Scientist: The target is the divalent-cation tolerance protein CutA from Candidatus Verstraetearchaeota: MYAVVFITVGSKDEAHRIAHELVNKGLAACINIIGGVESVFYWQGKIETAPEHLLIVKTTKDRLDLLVKRTKELHTYSVPEIIWFTLEGGLKEYLDWIKNSTERA

The starting nanobody, numbered sequentially along its chain, is: QVQLVESGGGLVQAGGSLRLSCAASGRTSSIVYMAWFRRAPGKEREFVAAIYWSDGSTYYTDSVKGRFTISRDHAKNTVSLQMNSLRPEDTAVYYCAAVWKDGRPRGGKTSWGQGTRVTVSA

Backbone model:
Amino acid sequence: MYAVVFITVGSKDEAHRIAHELVNKGLAACINIIGGVESVFYWQGKIETAPEHLLIVKTTKDRLDLLVKRTKELHTYSVPEIIWFTLEGGLKEYLDWIKNSTERA
Amino acid sequence: QVQLVESGGGLVQAGGSLRLSCAASGRTSSIVYMAWFRRAPGKEREFVAAIYWSDGSTYYTDSVKGRFTISRDHAKNTVSLQMNSLRPEDTAVYYCAAVWKDGRPRGGKTSWGQGTRVTVSA
């Protein structure tokens, strides 16, 4: 089974470090890095905003536990956003590529 | 909070070497990584190298790979940057940074050193 994982990170440098690590370790096949994210959230009685980067991670479900562990080790937030969906489907050749890319580790 | 004290800058000829040092104090158990950034005249501050405090993993910007080495002394909470094969384009003010967790769910804190000047003459 295949998964898409959303990870938010506070800086471009950290986003690139996490993305390269996850791909190099075969924990992800591909990661899109999206800048220009502004997050709005409630903390200690106030609405706060923060500039962030979004990682859209394509992987297999059997890599999720290791992916989460390694991401937490590199992430600088106390409670990082690491959430995912199971894919209902996709282009067969692309899904096969995800599987092959995450099995090389 | 986390406080940083830098040392080791100076003037050096191209091809030479220099070693920068940075000591951290305060809430050092909350440090995720320490890093060096630099700011060349007329340019924005750029990432140079980072070292993760827990496992010692290192990361470098492409222009310094193979020439610069970041290292740590975990017991003394210090980080060093060994700069070899220096080039005139490495001339900059070098800043030590520590990124640490302050308990907020989103957003780590960054502490910055005062900066130390490195000048590489042709």

How does it sit?

Colleague: Its CDR1 and CDR2 loops meet the target's helical residues Glu14, Arg17, Arg70 and Leu74. CDR3 follows the target loop from Thr76 to Val79 and reaches neighbouring strands. All structures and binding changes here are predictions, not measurements.

Scientist: What does the binder swap Y59V do?

Colleague: Tyr59 in CDR2 rests against target Arg17. The variant is a poorer predicted binder, perhaps because valine cannot reach as far.

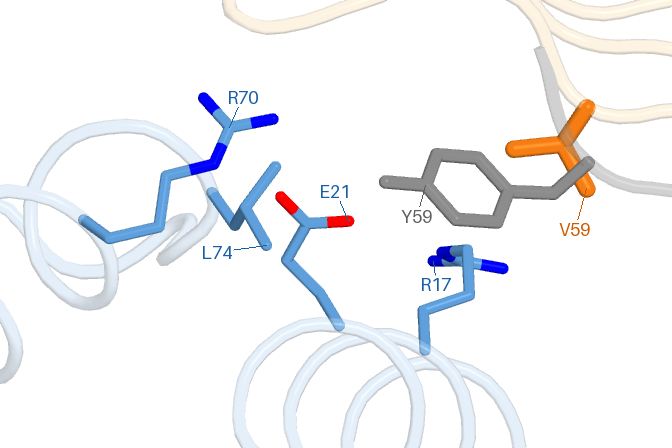
Y59V, with the old side chain gray, the new one orange, and target Arg17, Glu21, Arg70 and Leu74 blue. Throughout, dashed lines are the polar contacts of just the one model drawn; the discussion ignores those that don't recur across predictions.

Scientist: And Y52N, in the same loop?

Colleague: Tyr52 lies against target Leu74 and hydrogen-bonds to its backbone and to Arg17. This design is predicted to bind far more weakly. Asparagine is probably too short to bridge them.

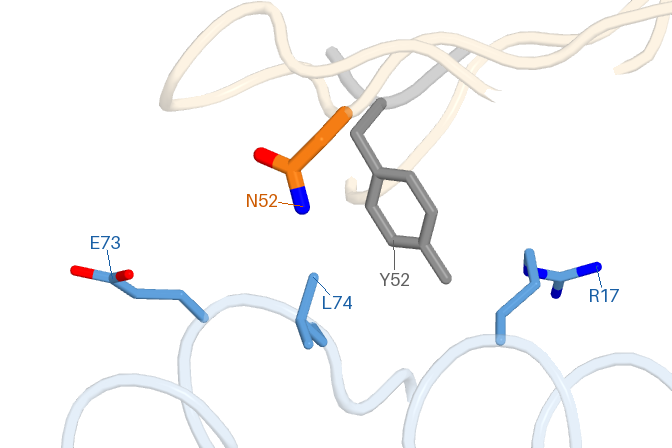
Y52N beside target Arg17, Glu73 and Leu74.

Scientist: What about R104E in CDR3?

Colleague: Arg104 leans on target Trp43, forms a salt bridge with Glu48, and has a backbone hydrogen bond to Ser78. The result is a far poorer predicted binder. Reversing the charge likely turns attraction into repulsion.

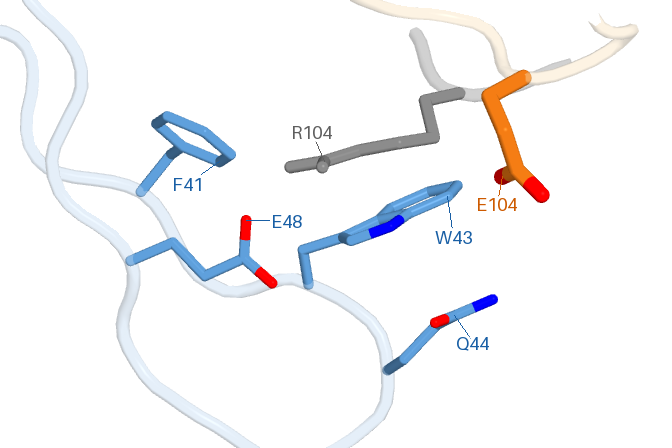
R104E near target Trp43 and Glu48.

Scientist: How does V99H fare?

Colleague: Val99 in CDR3 touches target Thr76. With histidine, the nanobody is predicted to bind more weakly. The larger, polar ring may crowd that spot.

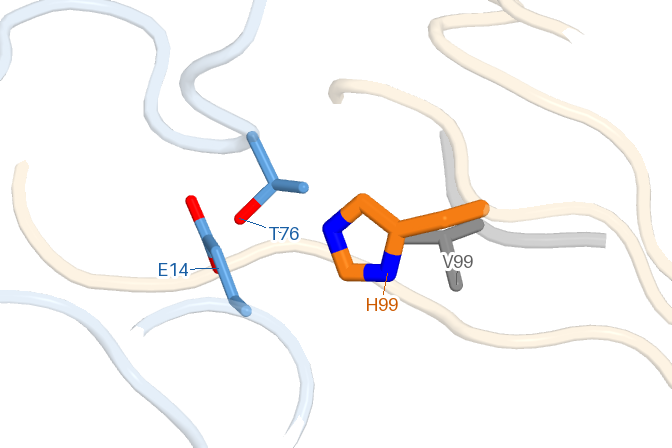
V99H with target Glu14 and Thr76.

Scientist: And A50D?

Colleague: Ala50 in CDR2 only grazes target Arg17. Predicted binding is about the same, so the baseline, our best design so far, stays put. Aspartate forms a salt bridge with that arginine, but binder Tyr33 loses its hydrogen bonds to target Glu14 and Arg17, and binder Asp55 nears the like-charged target Glu21. These effects may cancel.

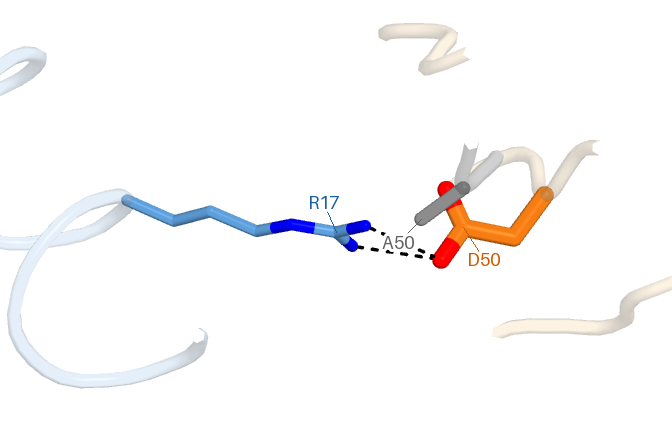
A50D beside target Arg17.

Scientist: What happens with G103S?

Colleague: Gly103 in CDR3 just brushes target Ser78. Predicted binding is essentially unchanged, and glycine stays. Serine only skims target Trp43 and Ser78, apparently adding little.

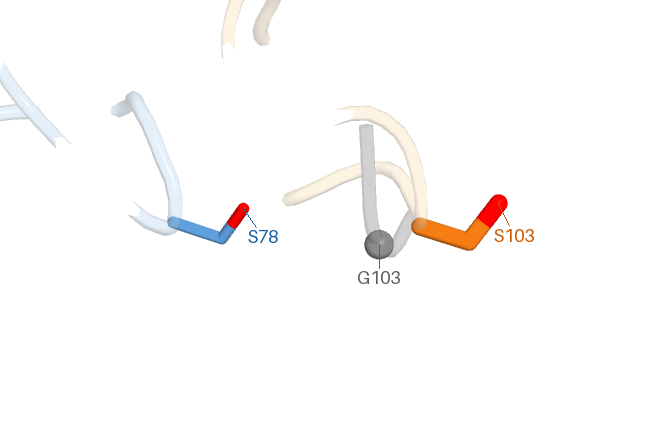
G103S beside target Ser78.

Scientist: And P105M, further along CDR3?

Colleague: Pro105 nestles against target Trp43 and Val79, with a backbone hydrogen bond to the latter. Predicted binding is about level, so the swap is not kept. Methionine preserves those contacts and adds a backbone bond to target Ser78, while binder Ser57 bonds to target Arg70. The contacts don't explain why nothing is gained.

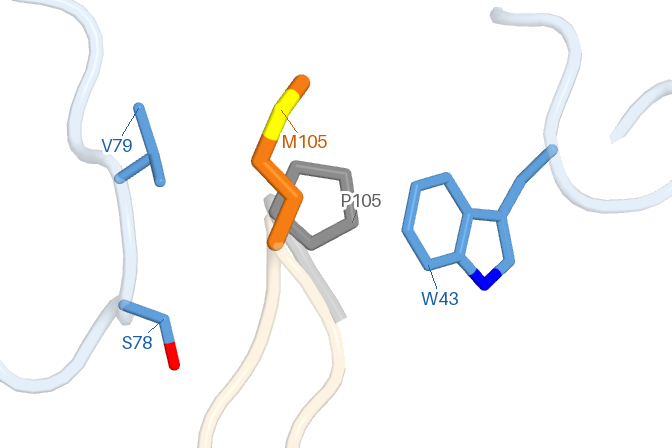
P105M with target Trp43, Ser78 and Val79.

Scientist: What does Y52Q give?

Colleague: It replaces the tyrosine linking target Arg17 and Leu74, and gives a poorer predicted binder. Glutamine can hydrogen-bond, but presumably cannot supply the ring's flat surface.

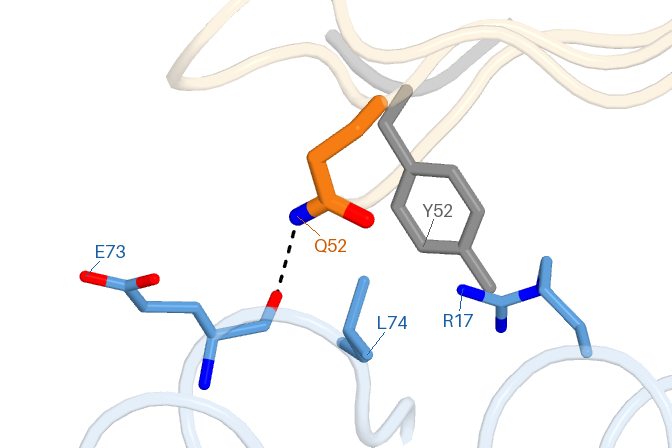
Y52Q near target Arg17, Glu73 and Leu74.

Scientist: Suppose one step combines Y33N, Y59D and R106Q.

Colleague: Tyr33 in CDR1 hydrogen-bonds to target Glu14 and Arg17 and touches Thr76, while binder Tyr59 meets the same arginine. Arg106 in CDR3 contacts target Phe41 and Tyr77 and pairs with Glu52 and Glu81. The combination is predicted to bind far more weakly. Losing two rings and the salt bridges could explain it, but no single swap can be blamed.

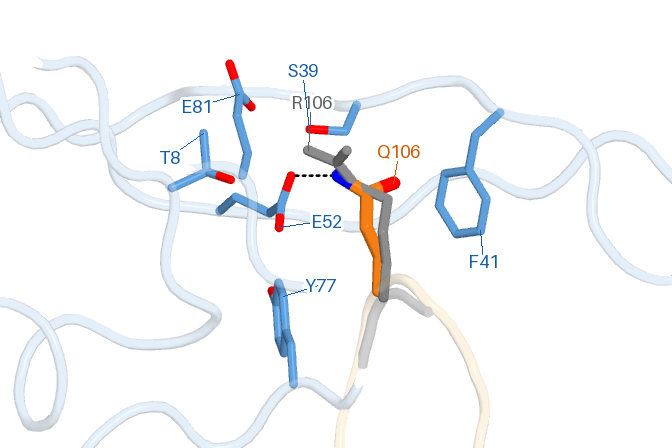
R106Q among target Phe41, Glu52, Tyr77 and Glu81.

Scientist: How about Y52K?

Colleague: Again the tyrosine against target Arg17 and Leu74 goes. This is a poorer predicted binder. Its pose is uncertain, but lysine lacks the ring and may put positive charge beside that arginine.

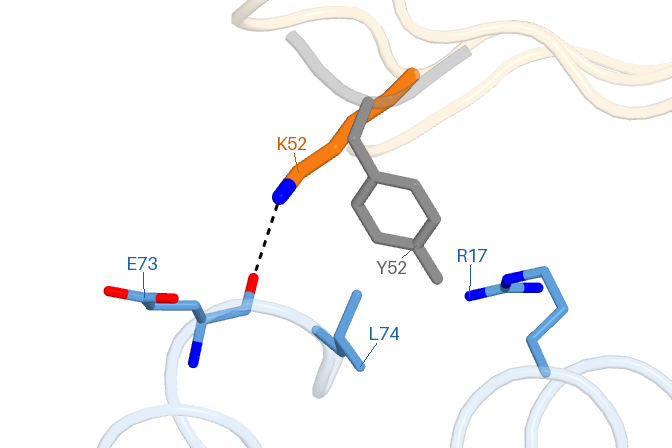
Y52K with target Arg17, Glu73 and Leu74.

Scientist: And Y59R, K101I and G103A together?

Colleague: Tyr59 meets target Arg17, Lys101 in CDR3 lies along target Thr76 and Tyr77, and Gly103 grazes target Ser78. The variant is a far poorer predicted binder. Charge repulsion or a distorted CDR3 might contribute, though there is no reliable structure to check.

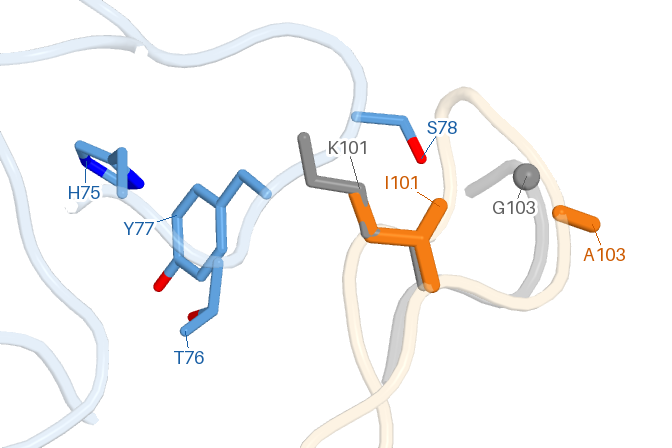
K101I and G103A laid onto the earlier design's pose, beside target His75 through Ser78.

Scientist: What about Y52D?

Colleague: Aspartate replaces the ring spanning target Arg17 and Leu74. The design is predicted to bind far more weakly. A charge complementary to arginine apparently cannot make up for lost reach and packing.

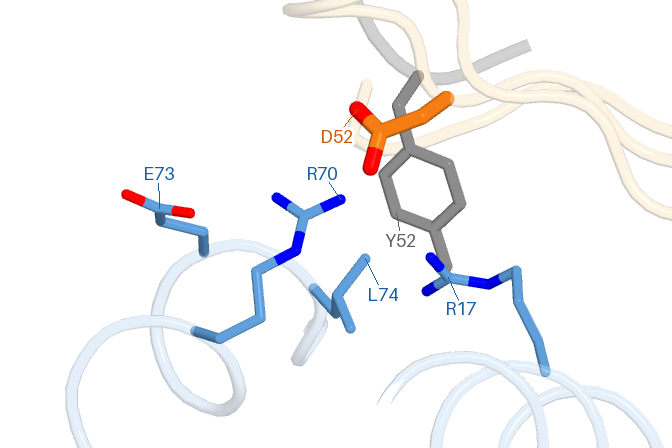
Y52D among target Arg17, Arg70, Glu73 and Leu74.

Scientist: And a step with V99N, P105L and G108F, all in CDR3?

Colleague: Val99 touches target Thr76, Pro105 sits against target Trp43 and Val79, and Gly108 skims target Thr76 and Tyr77. This makes a far poorer predicted binder. Replacing both proline and glycine may reshape the loop, but the three effects cannot be separated.

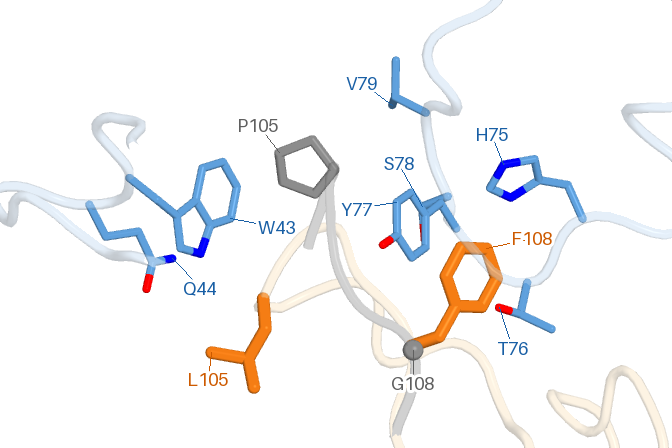
P105L and G108F laid onto the earlier design's pose, near target Trp43, Thr76, Tyr77 and Val79.

Scientist: What does V99A do?

Colleague: It trims the side chain touching target Thr76. The variant is predicted to bind more tightly and becomes the baseline. Alanine only brushes target Glu14 and Thr76, while binder Ser57 gains a hydrogen bond to target Arg70. Given histidine's result, less bulk here may let the surrounding loops settle.

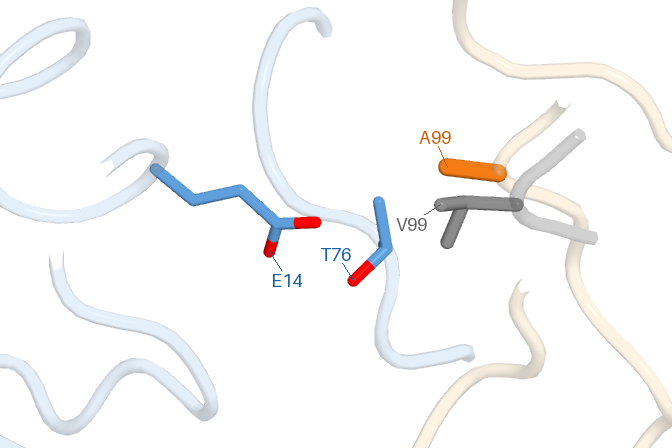
V99A beside target Glu14 and Thr76.

Scientist: And Y52D on this baseline?

Colleague: Here Tyr52 hydrogen-bonds to target Arg17 and rests on Leu74. The swap yields a poorer predicted binder. Aspartate makes a salt bridge with target Arg70, but the ring's contacts vanish, as do binder Tyr33's hydrogen bonds to target Glu14 and Arg17. Those losses probably outweigh the bridge and some new packing elsewhere.

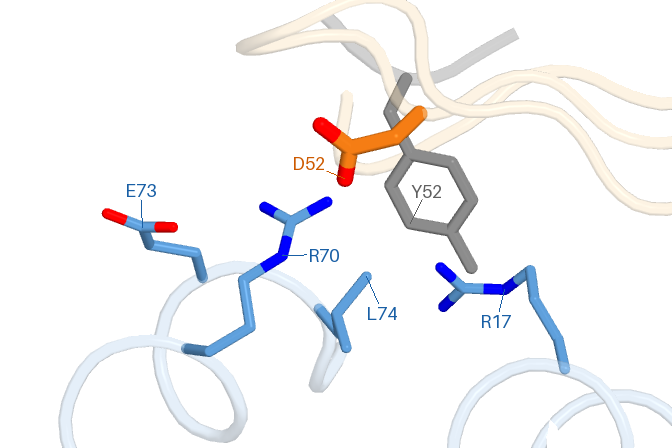
Y52D with target Arg17, Arg70, Glu73 and Leu74.

Scientist: How does Y59F fare?

Colleague: Tyr59 now hydrogen-bonds to target Glu21 besides touching Arg17. The variant is a better predicted binder, so Y59F joins V99A in the baseline. Phenylalanine lies against target Arg17, Glu21 and Leu74. Binder Tyr52 regains its bond to the target Leu74 backbone, though binder Tyr33 loses its bond to target Arg17. Shedding the hydroxyl may let the ring seat more snugly.

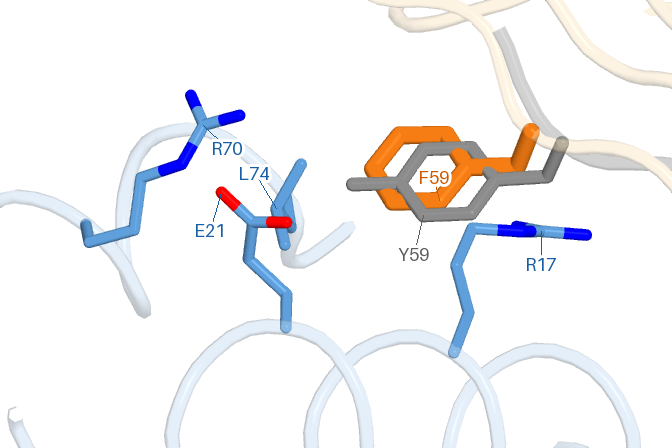
Y59F among target Arg17, Glu21, Arg70 and Leu74.

Scientist: What about K101R, G107H and K109L in CDR3?

Colleague: Lys101 rests on target Thr76 and Ser78, Gly107 grazes target Tyr77, and binder Lys109 has no lasting contact. The combination is predicted to bind more tightly, and all three carry forward. Arg101 keeps that packing and hydrogen-bonds to the backbone of target His75, Thr76 and Tyr77. The other two remain peripheral, and binder Tyr33 and Arg106 lose some packing. Arginine's multiple hydrogen-bond donors offer a plausible explanation, but no variant isolates that swap.

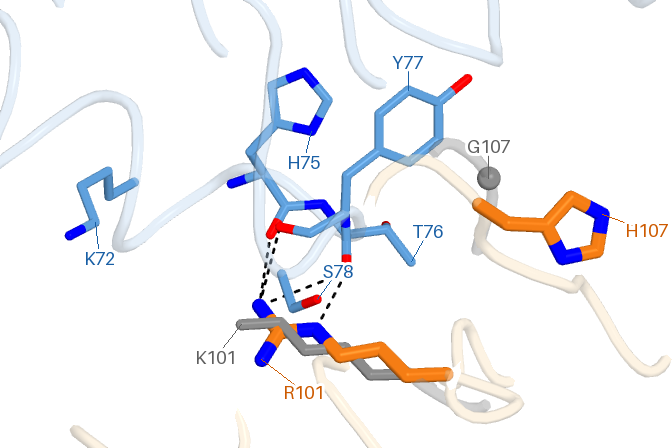
K101R and G107H near target His75, Thr76, Tyr77 and Ser78.

Scientist: And P105L alone?

Colleague: Pro105 fits against target Trp43 and Val79, now with backbone bonds to both Ser78 and Val79. The variant is predicted to bind far more weakly, so proline stays. Leucine retains only a bond to target Ser78, and binder Arg104 also loses contact with target Trp43. Since methionine is tolerated in the starting design, leucine's branched shape may be the trouble.

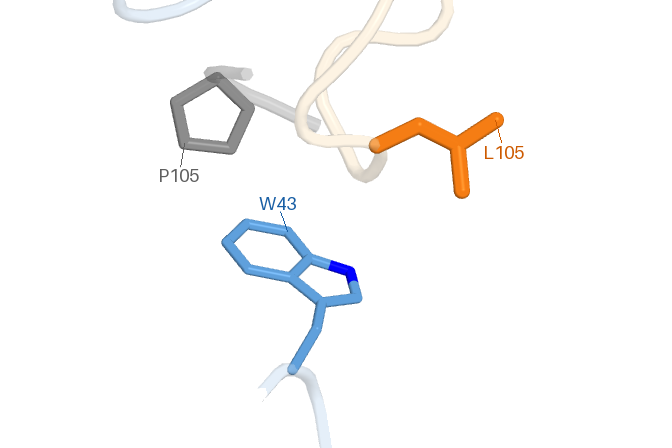
P105L beside target Trp43, with the old binder laid onto the new pose.

Scientist: Which design comes out best overall?

Colleague: The one carrying Y59F, V99A, K101R, G107H and K109L: QVQLVESGGGLVQAGGSLRLSCAASGRTSSIVYMAWFRRAPGKEREFVAAIYWSDGSTFYTDSVKGRFTISRDHAKNTVSLQMNSLRPEDTAVYYCAAAWRDGRPRHGLTSWGQGTRVTVSA

It is a far better predicted binder than the start, with moderate confidence in its modelled interface.

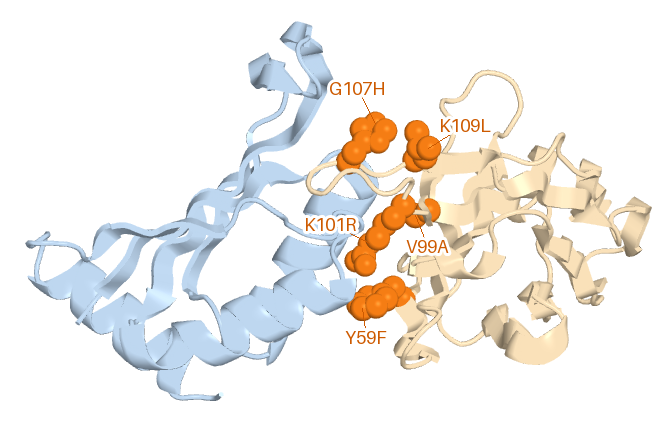
The final complex, with the target pale blue, the binder pale orange, and side chains that differ from the start as orange spheres.

Scientist: So what does this target want from a binder?

Colleague: Against target Arg17 and Leu74, the predictions favor aromatic rings: tyrosine at binder position 52 and phenylalanine at 59. In CDR3 they favor a small residue at 99, arginine at 104 facing target Trp43 and Glu48, and proline, or possibly methionine, at 105.

With less certainty, because they change only in combinations, the predictions support binder Tyr33 by target Glu14, binder Arg101 along the target loop's backbone, and binder Arg106 by target Glu52 and Glu81.

They argue against polar or charged replacements for the ring at 52, valine at 59, histidine at 99, negative charge at 104 and leucine at 105. A new salt bridge brings no predicted gain here when neighbouring hydrogen bonds are lost with it.